The target is a glutathione transferase from a flowering plant, possibly just one domain of it. Its site centers on two strands joined by a short, charged turn, with a helix on either side. The binder is an antibody Fv.

Target sequence: MALEVCSKAAAGAPDVLGDCPFTQRVLLTLEEKKVPYTMHLIDVDNKPQWFLDVNPEGKVPVIKIGERWVPDSDVITQIIEEKYPDPSLATPPESTSV

Starting binder: VH: QVQLQESGPGLVKPSETLSLTCTVSGGSLISYNNTWGWIRQPPGKGLEWIGSIDYSGNTYYNPSLKSRVTISVDTSKNQFSLKMNSMTAADTAVYYCARGVLLPQSKRIRIISPALLYWGQGTLVTVSS VL: QSALTQPPSVSGAPGQRVAISCTGSSANSRLGIPDHWYQQLPRTAPKLLIYGGDKRPSGVPDRFSGSQSGTSASLVITGLQPEDEADYFCQSDNLIEDARVFGTGTKVTVL

Predicted structure:
Amino acid sequence: MALEVCSKAAAGAPDVLGDCPFTQRVLLTLEEKKVPYTMHLIDVDNKPQWFLDVNPEGKVPVIKIGERWVPDSDVITQIIEEKYPDPSLATPPESTSV
Amino acid sequence: QVQLQESGPGLVKPSETLSLTCTVSGGSLISYNNTWGWIRQPPGKGLEWIGSIDYSGNTYYNPSLKSRVTISVDTSKNQFSLKMNSMTAADTAVYYCARGVLLPQSKRIRIISPALLYWGQGTLVTVSS
Amino acid sequence: QSALTQPPSVSGAPGQRVAISCTGSSANSRLGIPDHWYQQLPRTAPKLLIYGGDKRPSGVPDRFSGSQSGTSASLVITGLQPEDEADYFCQSDNLIEDARVFGTGTKVTVL
């Protein structure tokens, strides 16, 4: 099952991934665990209605896991760690930003 | 209006495969805000989710049934189907199809899931020799 | 095993208030917060009663209300009516197994 990730599009470039540290954390987590995903690039200045329907708060990132749409990068990374525990990415011993 | 109707046999012999079809009228099977599910209820007991299929064709199954359940969709007939292998007397139940819909919710809700807004009438399936 | 526990039965006289709890058996995040409630009148299909924790679909009277707290949800019926005699089921998901989970069900009896 491919996960679906809603990410910020670059300003004025709807097909280009924008700069969002919270989304980068989610994508890096998925890439390190080799979990397949597809991406929805969201124009945060003109949010599509379908995005607001699945995420009324209107923030990125959001991920579709099973039949649920889950916002919040901390919640998302916690769930991904539980679903795909190997390799473990939970708080490395030398993390400076905990 | 969206309407769902189950069709299939009411009697299945032990060890055989149950095959049910849900015909959907008044709406399309393909939309980001829809999911299509099968739920069963043994006589006098509670509801048990069997499985679902989403707008992308991804299937999700109850882990206790996963090894013997297949859900599929036929968009040309606006139908989705349940096959359940190796039926036993414990599988005697009313079988419902249902449509899950993402409904407008508060901005304070953090995790959004489809609600089963539309249900078929249900069809009793008896497993007996 | 994830489970959503509800009381097997509750009862009240017409006009009274009854409450139905729906509680996950696990304290961790494996279950989502219960977010949907269904009413099943005798010999009928279930009907969506509450969605998103506290919202009512069109046609559901405002004497039905829902709330969520932590890993639990509650359904309250005020002004209990004879026609409210039914089975009530909550629903959540197991986020790890991608599975829907129904509560054990509560029979409401109107005295």
């Amino acid at each position: 099952m491919a996960l679906e990730v809603c990410s910020k599009a670059a300003a004025g470039a709807p097909d280009v991934l924008g700069d969002c540290p919270f989304t980068q954390r989610v994508l890096l987590t998925l890439e390190e665990k080799k979990v397949p995903y597809t991406m929805h690039l969201i124009d945060v200045d003109n949010k599509p209605q379908w995005f607001l329907d699945v995420n009324p708060e209107g923030k990125v990132p959001v991920i579709k896991i099973g039949e649920r749409w889950v916002p919040d990068s901390d919640v998302i990374t916690q769930i991904i760690e539980e679903k795909y525990p190997d390799p473990s990415l939970a708080t490395p011993p030398e993390s400076t930003s905990v | 209006q969206v309407q769902l109707q189950e069709s299939g046999p009411g009697l299945v012999k032990p060890s055989e495969t149950l095959s049910l079809t849900c015909t959907v009228s008044g709406g399309s099977l393909i939309s980001y805000n829809n999911t299509w599910g099968w739920i069963r209820q043994p006589p006098g007991k509670g509801l048990e989710w069997i499985g679902s299929i989403d707008y992308s064709g991804n299937t999700y199954y109850n882990p206790s049934l996963k090894s013997r359940v297949t859900i599929s969709v036929d968009t040309s007939k606006n139908q989705f189907s349940l096959k359940m292998n190796s039926m036993t007397a414990a599988d005697t139940a009313v079988y419902y199809c249902a449509r899950g819909v993402l409904l407008p919710q508060s901005k304070r809700i953090r995790i959004i899931s489809p609600a089963l807004l539309y249900w078929g009438q249900g069809t009793l399936v008896t497993v007996s020799s | 095993q994830s489970a959503l526990t509800q009381p097997p039965s509750v009862s009240g006289a017409p006009g009274q208030r009854v409450a139905i709890s729906c509680t996950g058996s696990s304290a961790n995040s494996r279950l989502g917060i219960p977010d949907h409630w269904y009413q099943q009148l005798p010999r009928t299909a279930p009907k969506l009663l509450i969605y998103g924790g506290d919202k009512r679909p069109s046609g559901v009277p405002d004497r039905f209300s829902g709330s969520q707290s932590g890993t639990s949800a509650s359904l309250v019926i005020t002004g209990l009516q004879p026609e409210d005699e039914a089975d009530y089921f909550c629903q959540s998901d197991n986020l790890i197994e991608d599975a829907r989970v129904f509560g054990t069900g509560t029979k409401v009896t109107v005295l």

All structures here are models and all binding outcomes are predictions, not measurements. H: and L: mark the antibody's heavy and light chains, each numbered sequentially; unprefixed residues belong to the target. Each step edits the running best and is compared with it.

## Step 1: CDR-H2 and CDR-L3

The edits are H:Ser52→Ile, H:Thr59→Phe and L:Ile96→Tyr. H:Ser52 hydrogen-bonds to Glu67, H:Thr59 grazes Met1, and L:Ile96 lies against Glu82 and Lys83, bonding to the latter through its backbone.

Together they are computed to be strongly unfavorable, and no reliable pose emerges. Losing the hydroxyl beside Glu67 may contribute, though the edits cannot be separated.

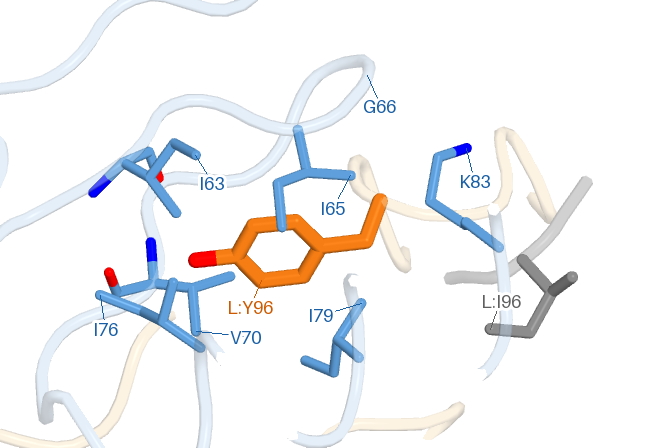
L:Ile96→Tyr overlaid on the earlier pose near Ile79 and Lys83, with the old side chain gray, the new one orange and target residues blue. Only one of the repeated predictions is pictured each time, with dashes for its possible hydrogen bonds; the description keeps to bonds found in a majority of the models.

## Step 2: Around Glu67

This step combines H:Tyr60→Leu, L:Leu95→Lys and L:Arg100→Ser. H:Tyr60 covers Met1, Gly66 and Glu67 and hydrogen-bonds to Lys64 and the Gly66 backbone. L:Leu95 touches Arg68, and L:Arg100 forms a salt bridge with Glu67.

The computed effect is very unfavorable, leaving the pose uncertain. Removing polar partners for the turn while placing lysine near Arg68 plausibly hurts.

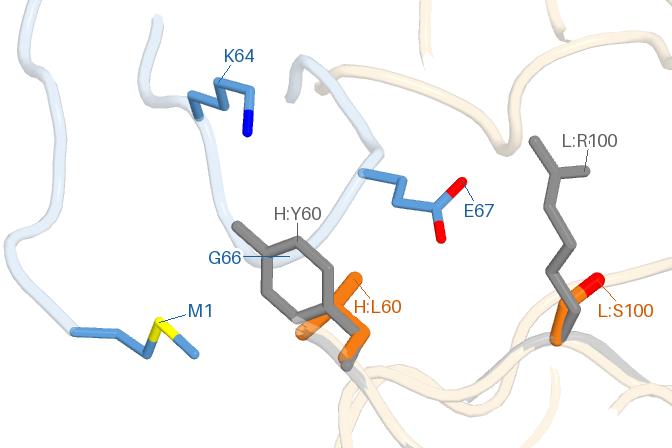
H:Tyr60→Leu and L:Arg100→Ser overlaid on the earlier pose near Lys64, Gly66 and Glu67.

## Step 3: Near Arg68 and Met1

Next come H:Thr59→Glu, H:Ile111→Val and L:Asp35→Asn. H:Thr59 skims Met1, H:Ile111 rests on Arg68 and Val70, and L:Asp35 pairs with Arg68.

The set is computed to be neutral and is not kept. H:Glu59 still skims Met1, H:Val111 retains only Arg68, and L:Asn35 makes no lasting contact. That salt bridge seems dispensable, perhaps because L:Asp93 also serves Arg68.

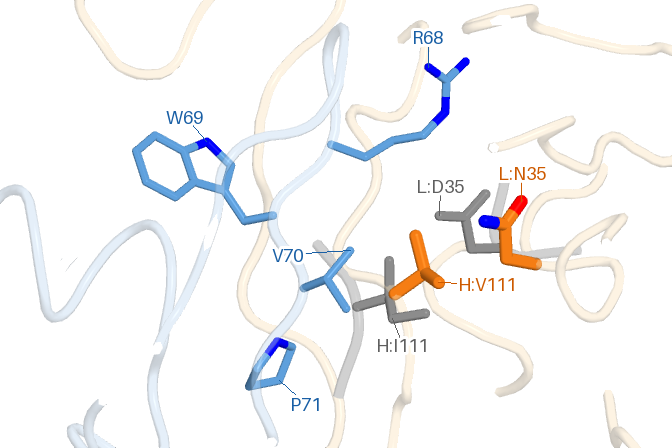
H:Ile111→Val and L:Asp35→Asn near Arg68 and Val70.

## Step 4: CDR-H1

H:Thr35→Glu alters a residue sitting against Glu67.

This edit is computed to be strongly unfavorable, with no dependable pose. A longer, negative side chain probably both crowds and repels Glu67.

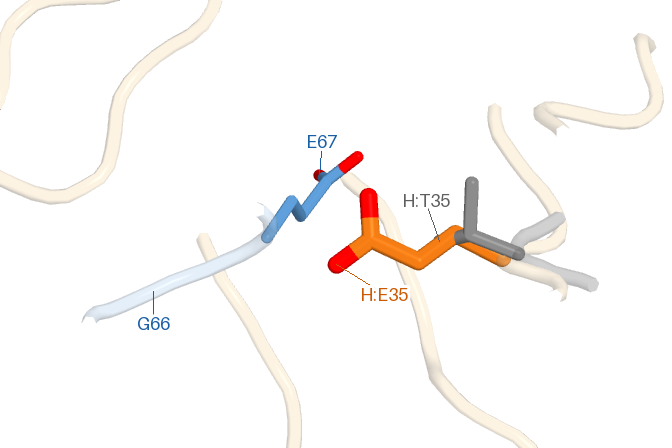
H:Thr35→Glu overlaid on the earlier pose beside Gly66 and Glu67.

## Step 5: The CDR-L3 aspartates

L:Asp93→Leu and L:Asp98→Asn replace the salt-bridge partners of Arg68 and Lys83, respectively. L:Asp98 also touches Gly66.

The pair is computed to be unfavorable, and its placement is unresolved. Withdrawing negative charge from this basic patch is the likely cost.

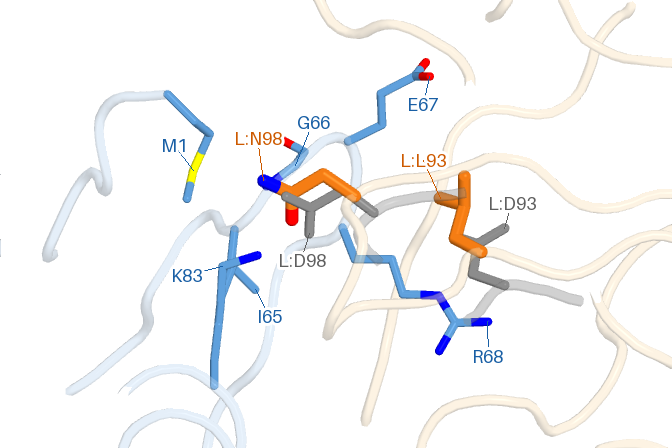
L:Asp93→Leu and L:Asp98→Asn near Gly66, Arg68 and Lys83.

## Step 6: An isomer in CDR-L3

L:Leu95→Ile reshapes a side chain that leans on Arg68.

The swap is computed to be favorable and becomes the running best. L:Ile95 meets Ile79, and its backbone hydrogen-bonds to Lys83. Elsewhere, H:Leu102 reaches Val54 and H:Asn58 leaves Met1. Branching closer to the backbone may seat the loop better against the helix's hydrophobic surface.

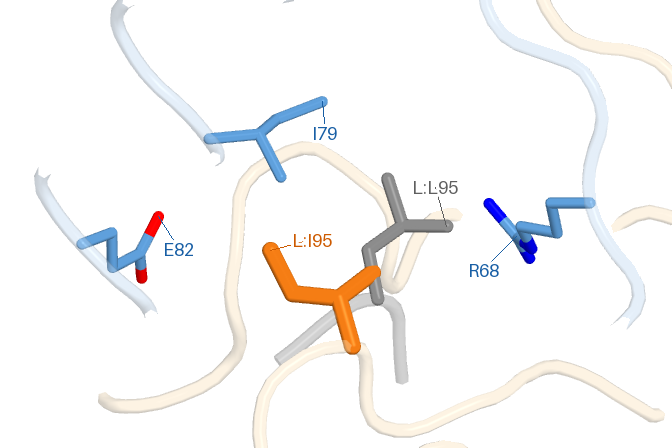
L:Leu95→Ile near Arg68, Ile79 and Glu82.

## Step 7: CDR-H1 and CDR-H3

The edits are H:Tyr32→Arg, H:Ile112→Arg and H:Ser113→Thr. H:Tyr32 now contacts His40 and Trp50. H:Ile112 touches Pro56 and pairs backbone to backbone with Trp69, while H:Ser113 lies against Arg68.

Computed to be favorable, all three are carried forward. H:Arg32 retains Trp50 and H:Thr113 retains Arg68. H:Arg112 preserves the old contacts and adds hydrogen bonds to the Asp53 and Val54 backbone. H:Ile111 gains Val75, although L:Arg100 loses Glu67 and L:Ile96 loses Glu82. Arginine suits exposed carbonyls at a helix end, which may explain the gain, but no edit is isolated.

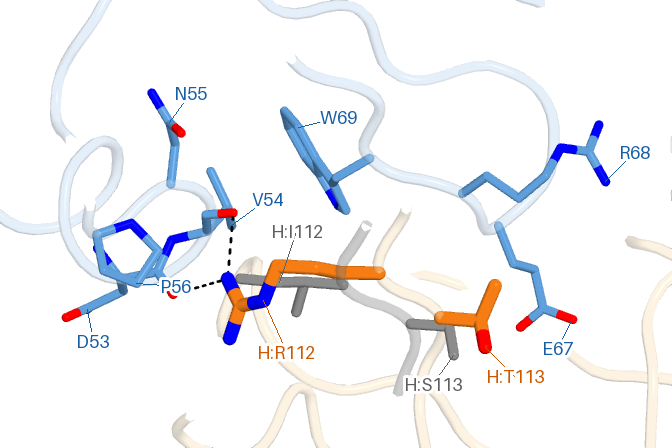
H:Ile112→Arg and H:Ser113→Thr among Asp53, Val54, Pro56, Arg68 and Trp69.

## Step 8: Three loops

Here H:Arg32→Thr, H:Tyr60→Asn and L:Arg30→Asn are combined. H:Arg32 touches Trp50, H:Tyr60 spans Lys64, Gly66 and Glu67, and L:Arg30 brushes Glu82.

The result is computed to be unfavorable. H:Thr32 still meets Trp50, but H:Asn60 keeps only a Gly66 contact and L:Asn30 has no stable partner. CDR-H3 also sheds contacts, though L:Arg100 regains Glu67. Asparagine may be too short to replace tyrosine's hydrogen bonds.

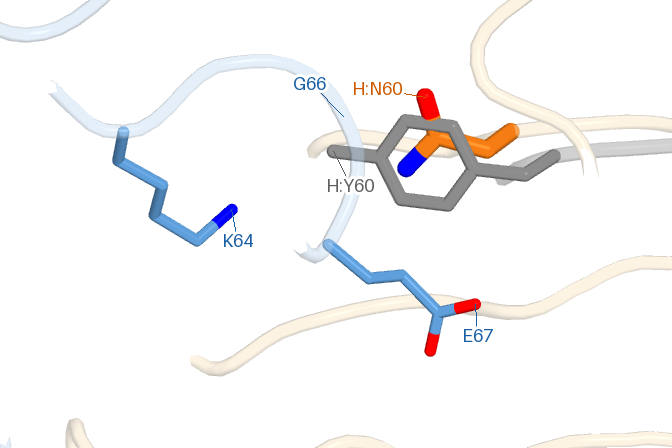
H:Tyr60→Asn beside Lys64, Gly66 and Glu67.

## Step 9: Position 35 in both chains

H:Thr35→Ser accompanies L:Asp35→Val. In the running best, H:Thr35 hydrogen-bonds to Glu67, and L:Asp35 no longer holds a consistent contact.

This pair is computed to be favorable and is adopted. H:Ser35 keeps the bond, L:Val35 stays clear of the target, and the L:Arg100 bridge to Glu67 returns. The benefit may be indirect, since the edited residues' own contacts do not explain it.

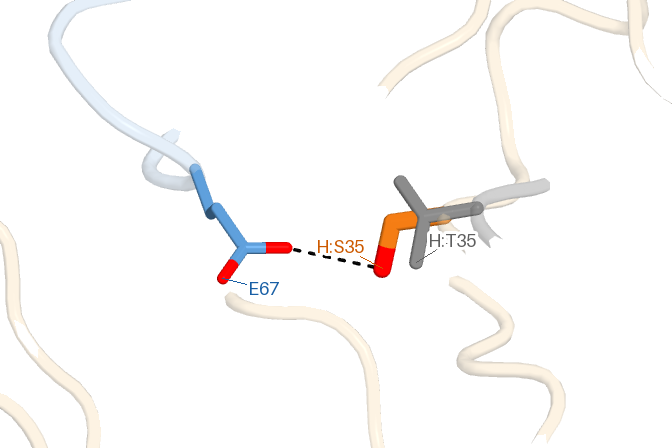
H:Thr35→Ser beside Glu67.

## Step 10: Two charged residues

H:Arg110→Phe and L:Asp93→Leu replace residues that form salt bridges with Asp72 and Arg68, respectively.

The outcome is computed to be sharply unfavorable. H:Phe110 settles against Val75 and L:Leu93 against Arg68, while the L:Ile95 backbone bond shifts from Lys83 to Arg68. Nonpolar contact apparently cannot replace the lost charge pairing. As in step 5, leucine at L:93 is a suspect.

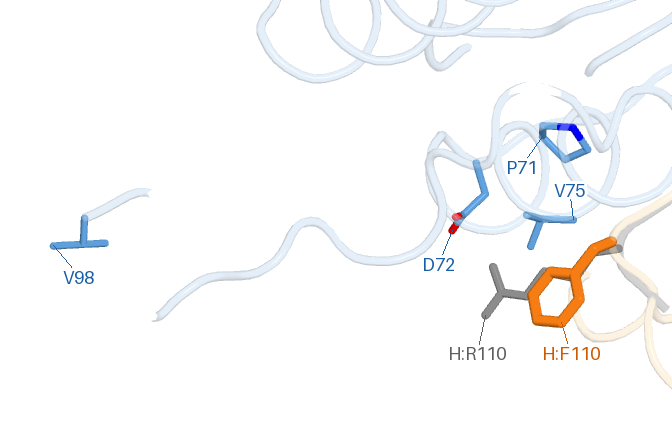
H:Arg110→Phe near Asp72 and Val75.

## Step 11: CDR-H1 and CDR-L1

H:Ser35→Thr is paired with L:Asn28→Tyr. The serine bonds to Glu67, and the asparagine lightly touches Glu82.

The computed effect is neutral, so neither is retained. H:Thr35 bonds to and rests against Glu67, while L:Tyr28 finds no regular partner. Either small hydroxyl residue seems to suit H:35.

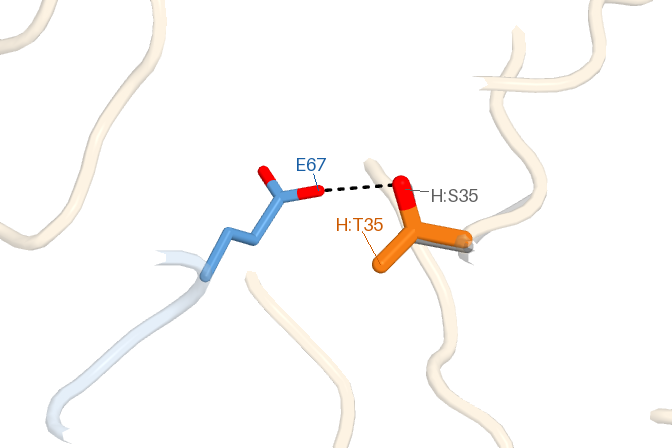
H:Ser35→Thr beside Glu67.

## Step 12: An aromatic in CDR-L3

L:Ile96→Tyr changes a residue whose backbone bonds to Lys83.

Alone, it is computed to be neutral and is left behind. L:Tyr96 instead lies against and hydrogen-bonds to Glu82, apparently an even trade. This shifts suspicion in step 1 toward the heavy-chain edits, although the background has since changed.

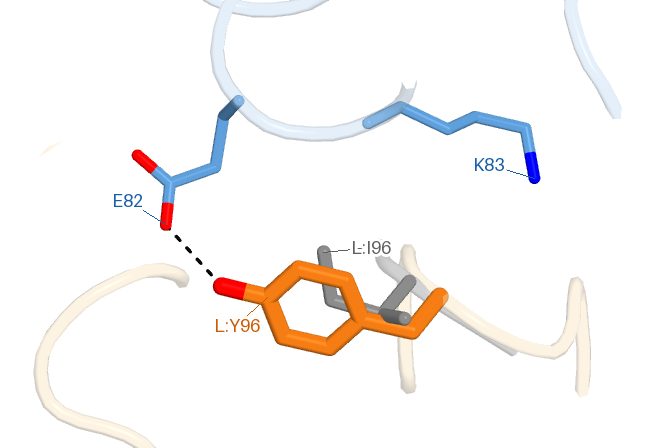
L:Ile96→Tyr beside Glu82 and Lys83.

## Step 13: Across both chains

The edits are H:Asp54→Asn, L:Leu31→Asn and L:Asp93→Glu. H:Asp54 pairs with Lys64, L:Leu31 touches Gln78 and Ile79, and L:Asp93 pairs with Arg68.

Little change is computed, and the running best stands. H:Asn54 only grazes Lys64, L:Asn31 disengages, and H:Ile111 picks up Ile79. L:Glu93 keeps the Arg68 bridge despite approaching the like-charged Glu67, suggesting that charge matters more than length here.

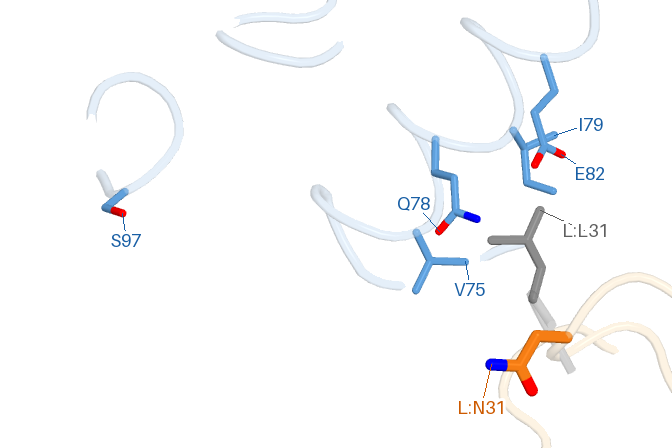
L:Leu31→Asn near Gln78 and Ile79.

## Step 14: CDR-H3 and CDR-L1

H:Ile109→Ser changes a residue with no persistent target contact, and L:Leu31→Ile changes one touching Gln78 and Ile79.

The combination is computed to be neutral and is set aside. The H:Ser109 backbone bonds to Glu57, L:Ile31 meets Ile79 and Glu82, and H:Arg110 loses Asp72. Gains and losses may cancel, hinting that the Asp72 bridge is replaceable.

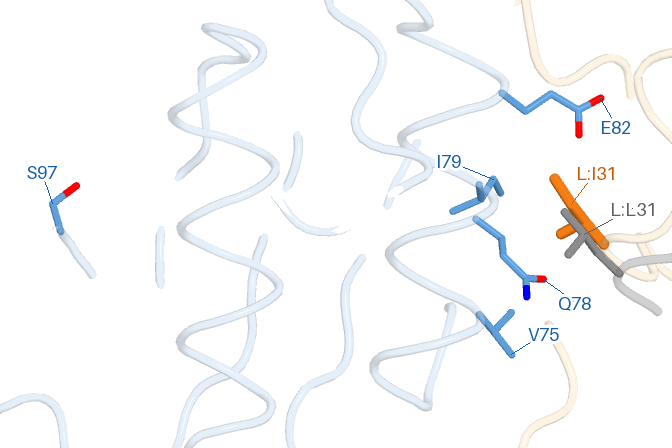
L:Leu31→Ile near Gln78, Ile79 and Glu82.

## Step 15: CDR-H1 and CDR-H2

H:Ser35→Arg and H:Tyr55→Asp replace hydrogen-bond partners of Glu67 and Glu4, respectively. H:Tyr55 also lies along Lys64.

These edits are computed to be highly unfavorable and are discarded. H:Arg35 ends up near the like-charged Lys64, and H:Asp55 loses touch with the target. Arginine probably overshoots Glu67, while aspartate is a poor partner for Glu4.

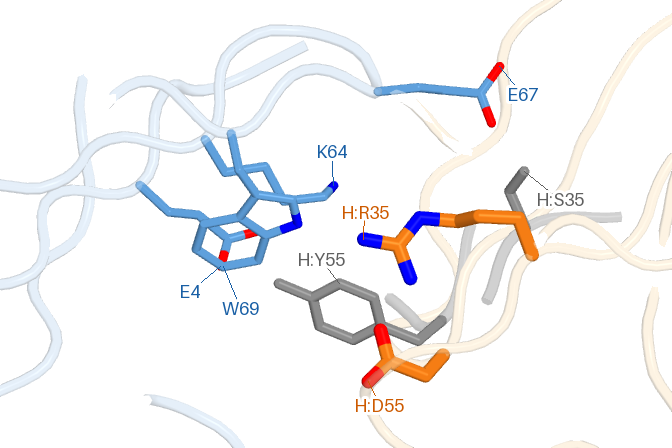
H:Ser35→Arg and H:Tyr55→Asp near Glu4, Lys64 and Glu67.

## The resulting design

The overall best is the design from step 9, carrying H:Tyr32→Arg, H:Thr35→Ser, H:Ile112→Arg, H:Ser113→Thr, L:Asp35→Val and L:Leu95→Ile. It is computed to be far more favorable than the start, with a confidently modeled interface.

Its sequence: VH: QVQLQESGPGLVKPSETLSLTCTVSGGSLISRNNSWGWIRQPPGKGLEWIGSIDYSGNTYYNPSLKSRVTISVDTSKNQFSLKMNSMTAADTAVYYCARGVLLPQSKRIRIRTPALLYWGQGTLVTVSS VL: QSALTQPPSVSGAPGQRVAISCTGSSANSRLGIPVHWYQQLPRTAPKLLIYGGDKRPSGVPDRFSGSQSGTSASLVITGLQPEDEADYFCQSDNIIEDARVFGTGTKVTVL

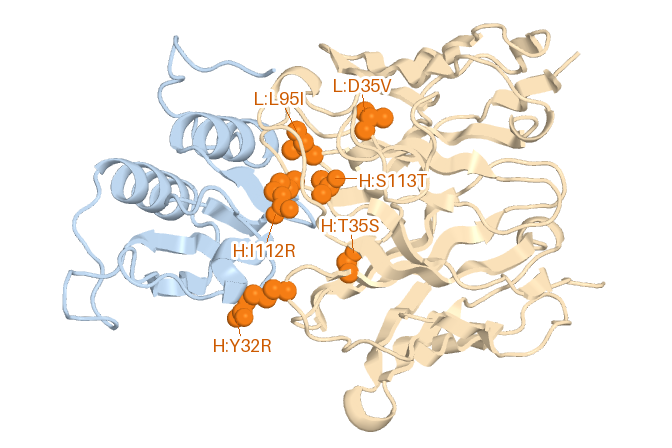
The whole complex, with the target pale blue, the binder pale orange and side chains that differ from the start as orange spheres.

The predictions favor polar partners around the Lys64–Arg68 turn: serine or threonine at H:35, serine at H:52 and arginine at L:100 for Glu67, tyrosines at H:55 and H:60 beside Lys64, and acids at L:93 and L:98 for Arg68 and Lys83. On the flanks, they favor isoleucine at L:95 against Ile79 and arginine at H:112, which reaches the Asp53 and Val54 carbonyls while its backbone pairs with Trp69. Many of these preferences rest on combined edits and remain inferences.

L:31 and L:96 appear more forgiving. The predictions argue against long, charged side chains at H:35, smaller replacements for the CDR-H2 tyrosines, and removing the acids of CDR-L3.